Biochemist: What surface does this minibinder cover on its target, an HNH homing endonuclease?

The target: MDKGYFEKYLRYEPETGLLIWKVTLCSTAIAGNVAGTRSKKGYIQVQINKKRYYAHNIAWIISGGEIPSGYEVDHIDLDKANNKLENLRLSTKSQNQSNRGRQKNNKTGVKGVSICPQTGLYKARVMLHKKEYFCGRFKTLEEAKEAVIRKRTELHGKFARHN

The starting binder: SEIEFAVWAENELRILRGRYMAANSRFEKSGTEADRARARDKLRRYVDALKNILALARAQGDRSGRVQRLRARYRKFARLYRSQ

Predicted complex (target, then binder):
Amino acid sequence: MDKGYFEKYLRYEPETGLLIWKVTLCSTAIAGNVAGTRSKKGYIQVQINKKRYYAHNIAWIISGGEIPSGYEVDHIDLDKANNKLENLRLSTKSQNQSNRGRQKNNKTGVKGVSICPQTGLYKARVMLHKKEYFCGRFKTLEEAKEAVIRKRTELHGKFARHN
Amino acid sequence: SEIEFAVWAENELRILRGRYMAANSRFEKSGTEADRARARDKLRRYVDALKNILALARAQGDRSGRVQRLRARYRKFARLYRSQ
Repeated sequence: MDKGYFEKYLRYEPETGLLIWKVTLCSTAIAGNVAGTRSKKGYIQVQINKKRYYAHNIAWIISGGEIPSGYEVDHIDLDKANNKLENLRLSTKSQNQSNRGRQKNNKTGVKGVSICPQTGLYKARVMLHKKEYFCGRFKTLEEAKEAVIRKRTELHGKFARHN
Repeated sequence: SEIEFAVWAENELRILRGRYMAANSRFEKSGTEADRARARDKLRRYVDALKNILALARAQGDRSGRVQRLRARYRKFARLYRSQ
């Protein structure tokens, strides 16, 4: 899907979730009017040049998102017509049951290390015997990884003495 | 995987994108300096997140086309931020 192509015809309002025609294509596609009609399954669809598109995909693409192979844009609140950007996310077509267990390391690939994208700081934590130990916040992934390793070694030494 | 990273990144970025777009729309309607400052702050946060996610991708050795497109997006919005 091509952002430049969609932007020739449509403007997206992320606050309302609406797509607005920028050009007039026909009697049902008039510049300034809200684009799209509700499908039988409740999704909003937009027709451009005899081809139909889901509005949620257009909204995602115009806002600068990409849709990787095997993924789809999904509605968080399950309202298929609510295309506010905050209500859209990527998920696999069959994974709705797997929405559990999302508290991960933010896909850093390093156990115990997560990132805050806004600050770029890496938070390091060690889980040992069902207790969580905070190791600090670090500017680089490598520093956070080293902190986790050091903390695990310290804690292992402590518990090894009990045995 | 590269795909799991890409999905995570897009899902994290959507909130910041939305906050910027909403704040910018508000400024376009009001024209006030307060709304301009809010929009500029949200743009900065989005740009920072793009930069930081790219740094994470590099630390993971990811050289995919998705990272190159994310870099292009970063450059576009960073230029927009500097122009204000």

Structural biologist: The binder's first helix runs across target Y71, L90, W60 and P14. Its second lies by target P117, and its third by target E66. All structures and binding effects here are computed estimates, untested by experiment.

Biochemist: Call the best design so far the template. How does L16→H + N52→L + R69→N fare against it?

Structural biologist: Worse, by prediction. In the template, L16 touches target Q118, N52 hydrogen-bonds to target P117's backbone, and R69 forms a salt bridge with target E66. The mutant has no reliable placement, so the cause is unclear.

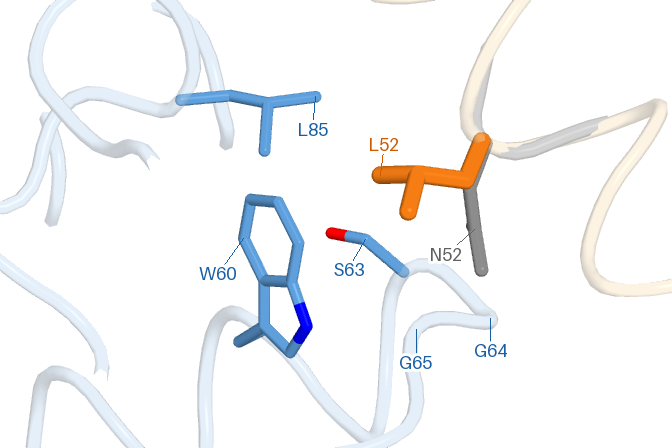
N52→L, old side chain gray and new orange, with the old binder overlaid on the new pose near target W60, S63 and L85 in blue. The close-ups each come from a single predicted structure, whose polar contacts are dashed; the description keeps to bonds found in a majority of the models.

Biochemist: In which direction does N11→L push binding?

Structural biologist: Downward, in the model. Binder N11 rests against target R89 and L90 and hydrogen-bonds to the latter's backbone. Leucine's side chain cannot make that bond, a plausible cause, though its pose is uncertain.

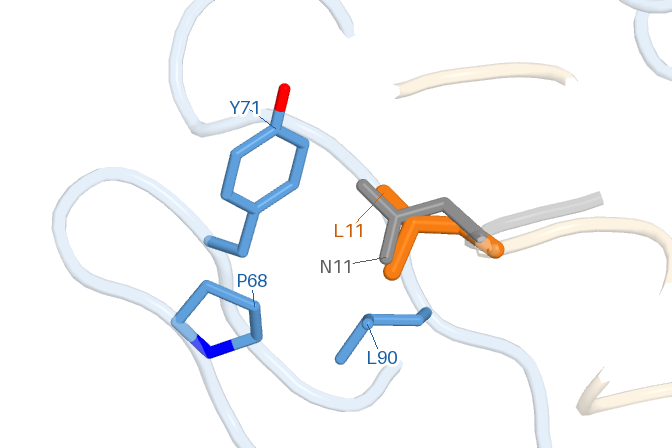
N11→L, overlaid on the new pose near target P68, Y71 and L90.

Biochemist: Is A22→G + R69→K + R73→P likely to hurt?

Structural biologist: Yes, it is predicted to. The original residues meet target E15, E66 and G64, respectively, and the mutant cannot be placed confidently. Glycine and proline may destabilize their helices.

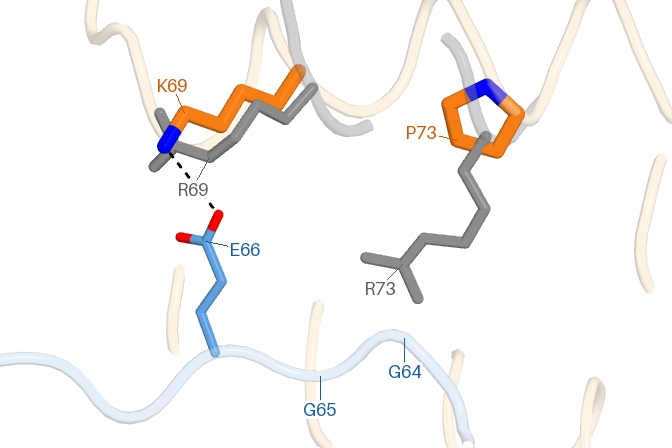
R69→K + R73→P beside target G64, G65 and E66.

Biochemist: Should I expect W8→Q + K29→Y + N52→R to boost binding?

Structural biologist: No, expect a decline. Binder W8 lies against target N106, K107, I115 and P117, while binder K29 has no steady partner. Losing the large ring may matter, but no dependable pose emerges to check that.

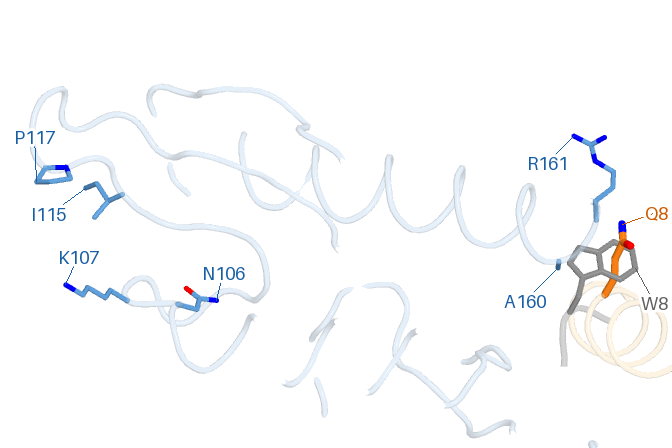
W8→Q with target N106, K107, I115 and P117.

Biochemist: Does R14→M bind more tightly or more loosely?

Structural biologist: Far more tightly, the prediction says. This first-helix arginine touches target W60 and R89 and hydrogen-bonds to the E86 and L88 backbones. Methionine instead nestles among target W60, S63, G65 and L85, which probably suit a flexible nonpolar chain better than a charge. Binder R19 also gains a salt bridge to target E86. This becomes the template.

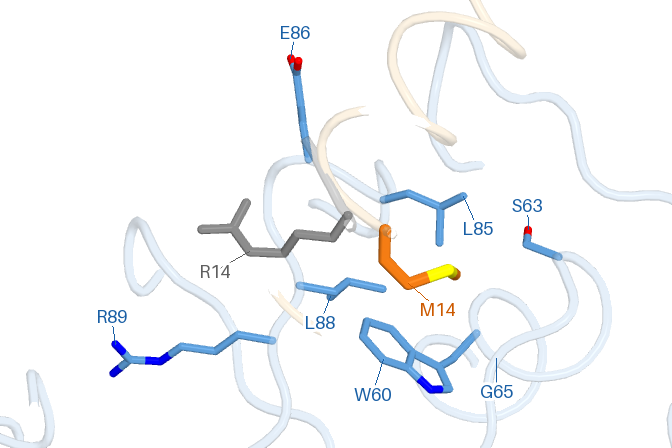
R14→M among target W60, S63, L85 and R89.

Biochemist: How does N52→W fare?

Structural biologist: About equally, as modelled. This second-helix position gives up target P117 and G120 and the binder shifts, suggesting those contacts are dispensable. The template stays.

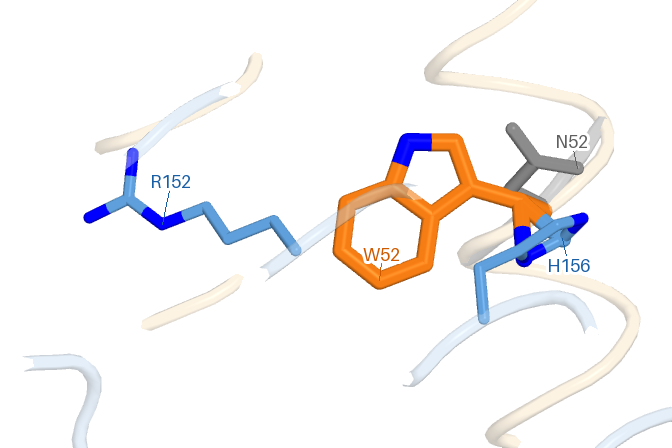
N52→W, overlaid on the new pose near target R152 and H156.

Biochemist: Which way does W8→V + N11→M push binding?

Structural biologist: Steeply downward, by prediction, leaving no trustworthy pose. It removes both the ring lying against target K107, I115 and P117 and the amide bonded to target L90. Either loss could be responsible.

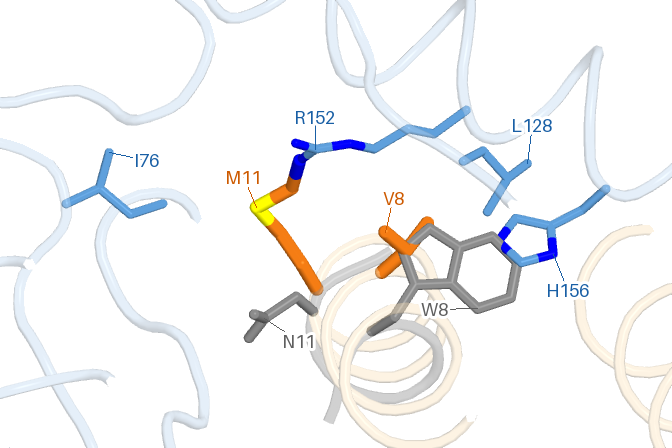
W8→V + N11→M, overlaid on the new pose near target I76, L128 and R152.

Biochemist: Will I3→K + E10→N + T32→S hurt?

Structural biologist: Yes, computed binding weakens. Lysine trades contact with target P68 for a backbone bond to S69. Asparagine keeps target W60 and L90 but loses glutamate's bond to the E66 backbone. Binder loop position 32 has no steady contact either way, so the first two mutations are likelier causes.

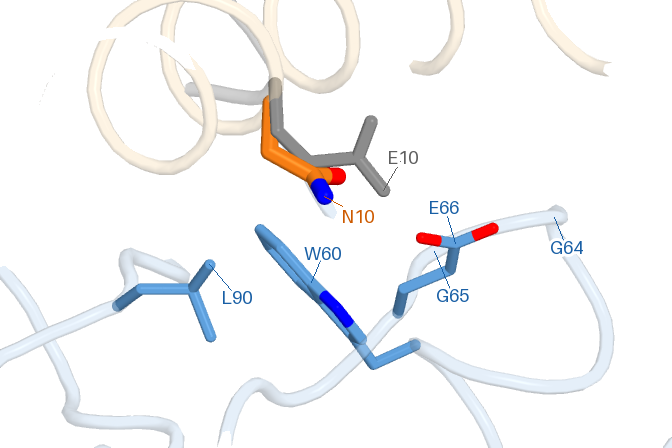
E10→N beside target W60, E66 and L90.

Biochemist: Should I expect a boost from E4→V + A49→W?

Structural biologist: No, expect a decline. Binder position 4 only grazes the target either way. A49 sits against target P117, which tryptophan scarcely reaches as the pose shifts, and binder W8 loses that proline. The bulk may not fit.

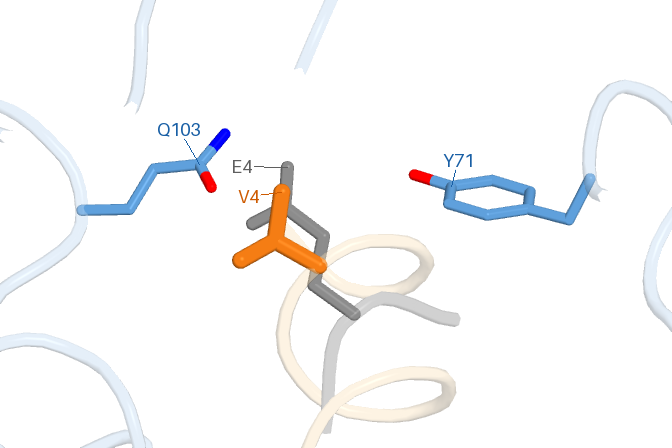
E4→V with target Y71 and Q103.

Biochemist: Is A22→N tighter or looser?

Structural biologist: Looser, in the model. Alanine touches target P14 and E15, while asparagine keeps only E15, and binder R19's salt bridge disappears. A polar amide may suit the proline ring poorly.

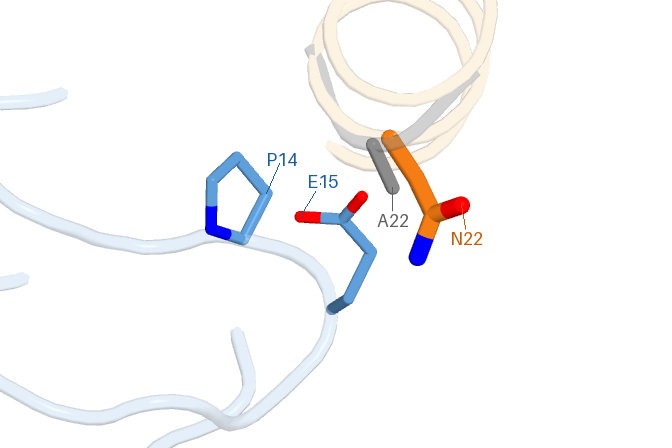
A22→N beside target P14 and E15.

Biochemist: How does E12→L + R69→P fare?

Structural biologist: Far worse, by prediction. E12 only brushes target P117, and leucine finds target I149 in a shifted pose. Proline forfeits the salt bridge to target E66 and may distort the third helix, though neither mutation is isolated.

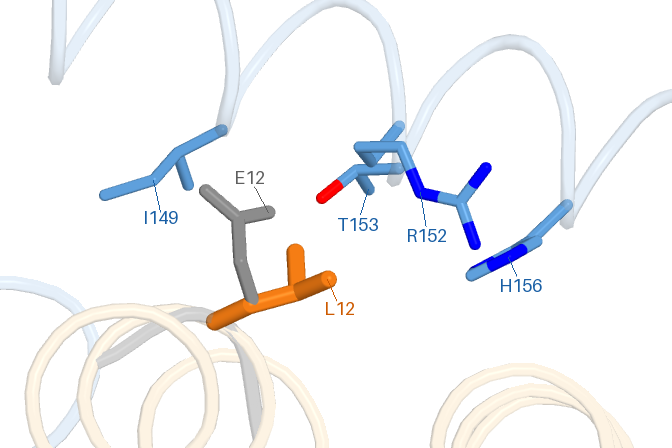
E12→L, overlaid on the new pose near target I149, R152 and H156.

Biochemist: Where does E10→Q + R17→F push binding?

Structural biologist: Upward, as computed. Glutamine keeps the backbone bond to target E66 and adds a hydrogen bond to W60. Phenylalanine leans on target S63, whose backbone now bonds to binder R73 instead of R17. Neutral side chains may suit this patch, but the credit can't be divided. Both enter the template.

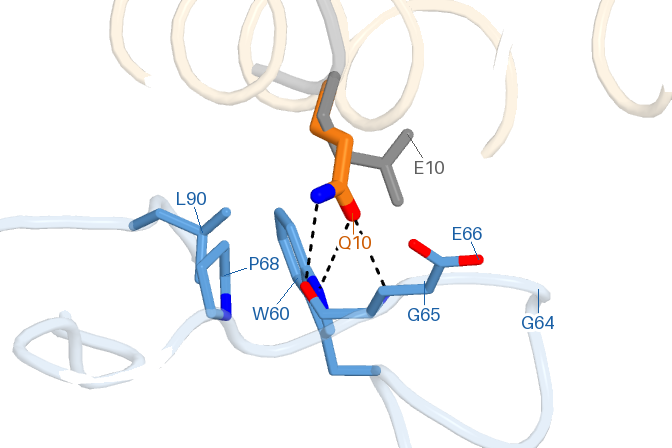
E10→Q among target W60, E66 and L90.

Biochemist: Is N52→I likely to hurt?

Structural biologist: No, predicted binding stays about the same. Isoleucine exchanges the backbone bond to target P117 for packing against I115, P117 and G120, apparently without net benefit, and isn't kept.

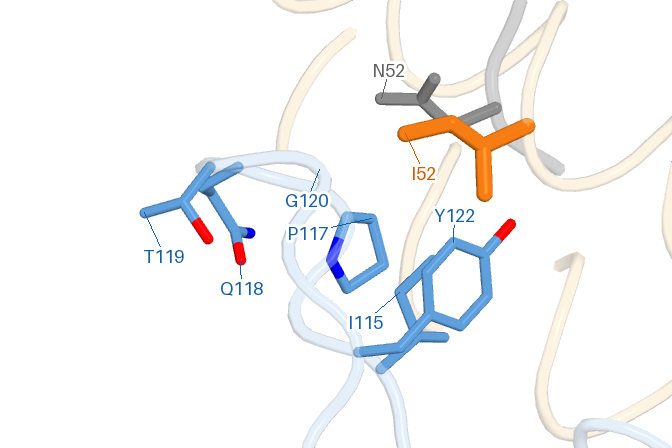
N52→I beside target I115, P117 and G120.

Biochemist: Should Q10→T boost binding?

Structural biologist: No, expect little change. Threonine keeps target W60 and L90 but loses glutamine's hydrogen bonds, and binder R69 loses its salt bridge. Those bonds therefore seem nonessential here. The template retains Q10.

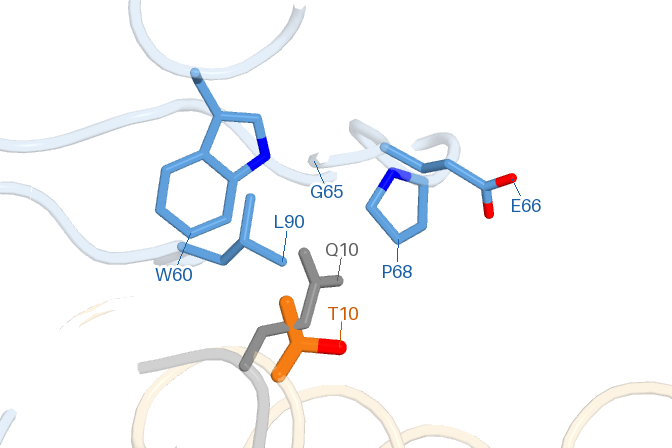
Q10→T beside target W60, E66 and L90.

Biochemist: Does A22→V + N52→D + R66→F bind more tightly or more loosely?

Structural biologist: More tightly, by prediction, so it becomes the template. Valine keeps target P14 and E15, aspartate leaves P117 and G120, and binder position 66 still only grazes target E66. The pose shifts, bringing binder S25 onto target P14 and binder R26 onto target E15. Fuller coverage of that loop may explain the gain, but no single mutation can claim it.

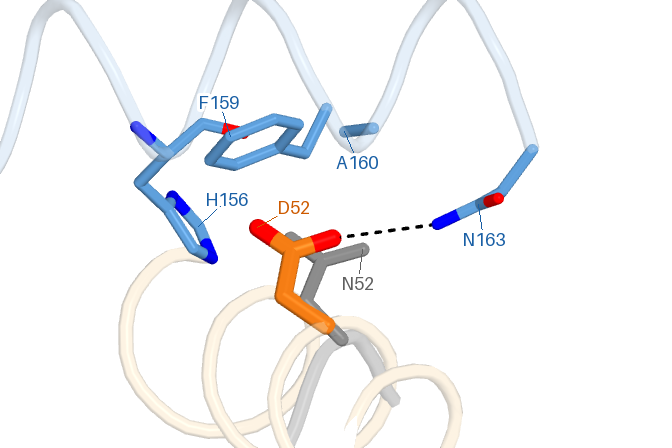
N52→D, overlaid on the new pose near target H156, F159 and N163.

Biochemist: How does I15→D + A49→H + F66→K fare?

Structural biologist: Worse, in the model. I15 hardly meets target E86, whereas aspartate forms a salt bridge with target K145, and the other mutations stay peripheral. However, the shifted binder lifts S25 off target P14 and puts its R73 near the likewise positive target K3, which may outweigh that bridge.

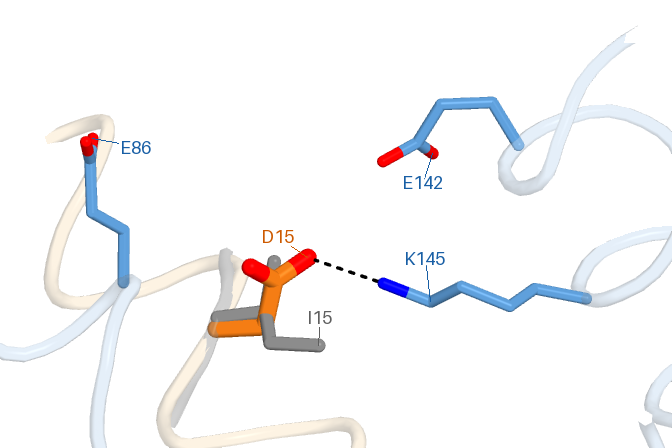
I15→D, overlaid on the new pose near target E86, E142 and K145.

Biochemist: In which direction does E4→M + N11→S + R73→Y push binding?

Structural biologist: Downward, by prediction. Serine preserves the bond to target L90's backbone but loses asparagine's packing against R89 and L90. Tyrosine loses the bond to target S63, and binder position 4 stays marginal as the pose shifts. Either loss could contribute.

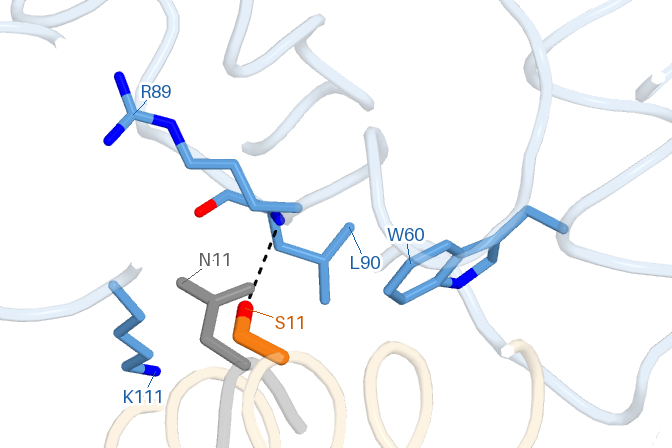
N11→S with target W60, R89 and L90.

Biochemist: Which design ranks best overall?

Structural biologist: The one carrying E10→Q + R14→M + R17→F + A22→V + N52→D + R66→F, predicted to bind far better than the start, with a confidently modelled interface.

Its sequence: SEIEFAVWAQNELMILFGRYMVANSRFEKSGTEADRARARDKLRRYVDALKDILALARAQGDRSGFVQRLRARYRKFARLYRSQ

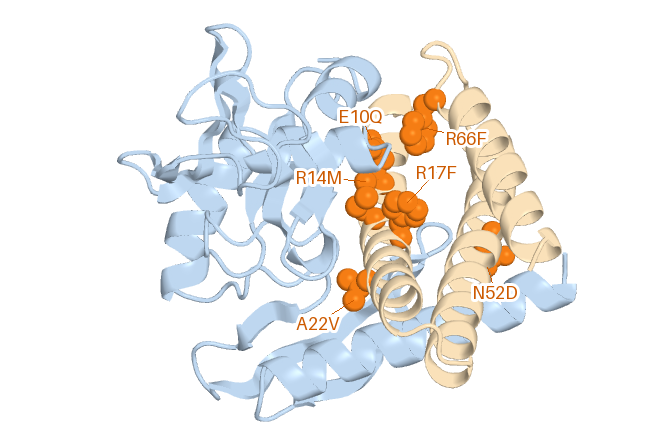
The final complex, with the target pale blue, the binder pale orange and mutated side chains as orange spheres.

Biochemist: So what does this target want from a binder?

Structural biologist: The predictions favor an interface carried by the first helix. The clearest preference is nonpolar methionine at binder position 14, against target W60 and L85. Position 11 favors asparagine, which both packs against target L90 and bonds to its backbone, while position 10 accepts glutamine or threonine.

Small nonpolar residues seem to suit position 22, facing target P14, with binder S25, R26 and K29 supplying polar and positive partners for target E15. Binder R19 and R69 likewise pair with target E86 and E66. Phenylalanine at 17 is supported only in combination, and position 52 is tolerant.

The predictions argue against arginine at 14, leucine at 11 and asparagine at 22. Third-helix prolines and smaller replacements for binder W8 also look unfavorable, though that evidence comes only from combined mutations.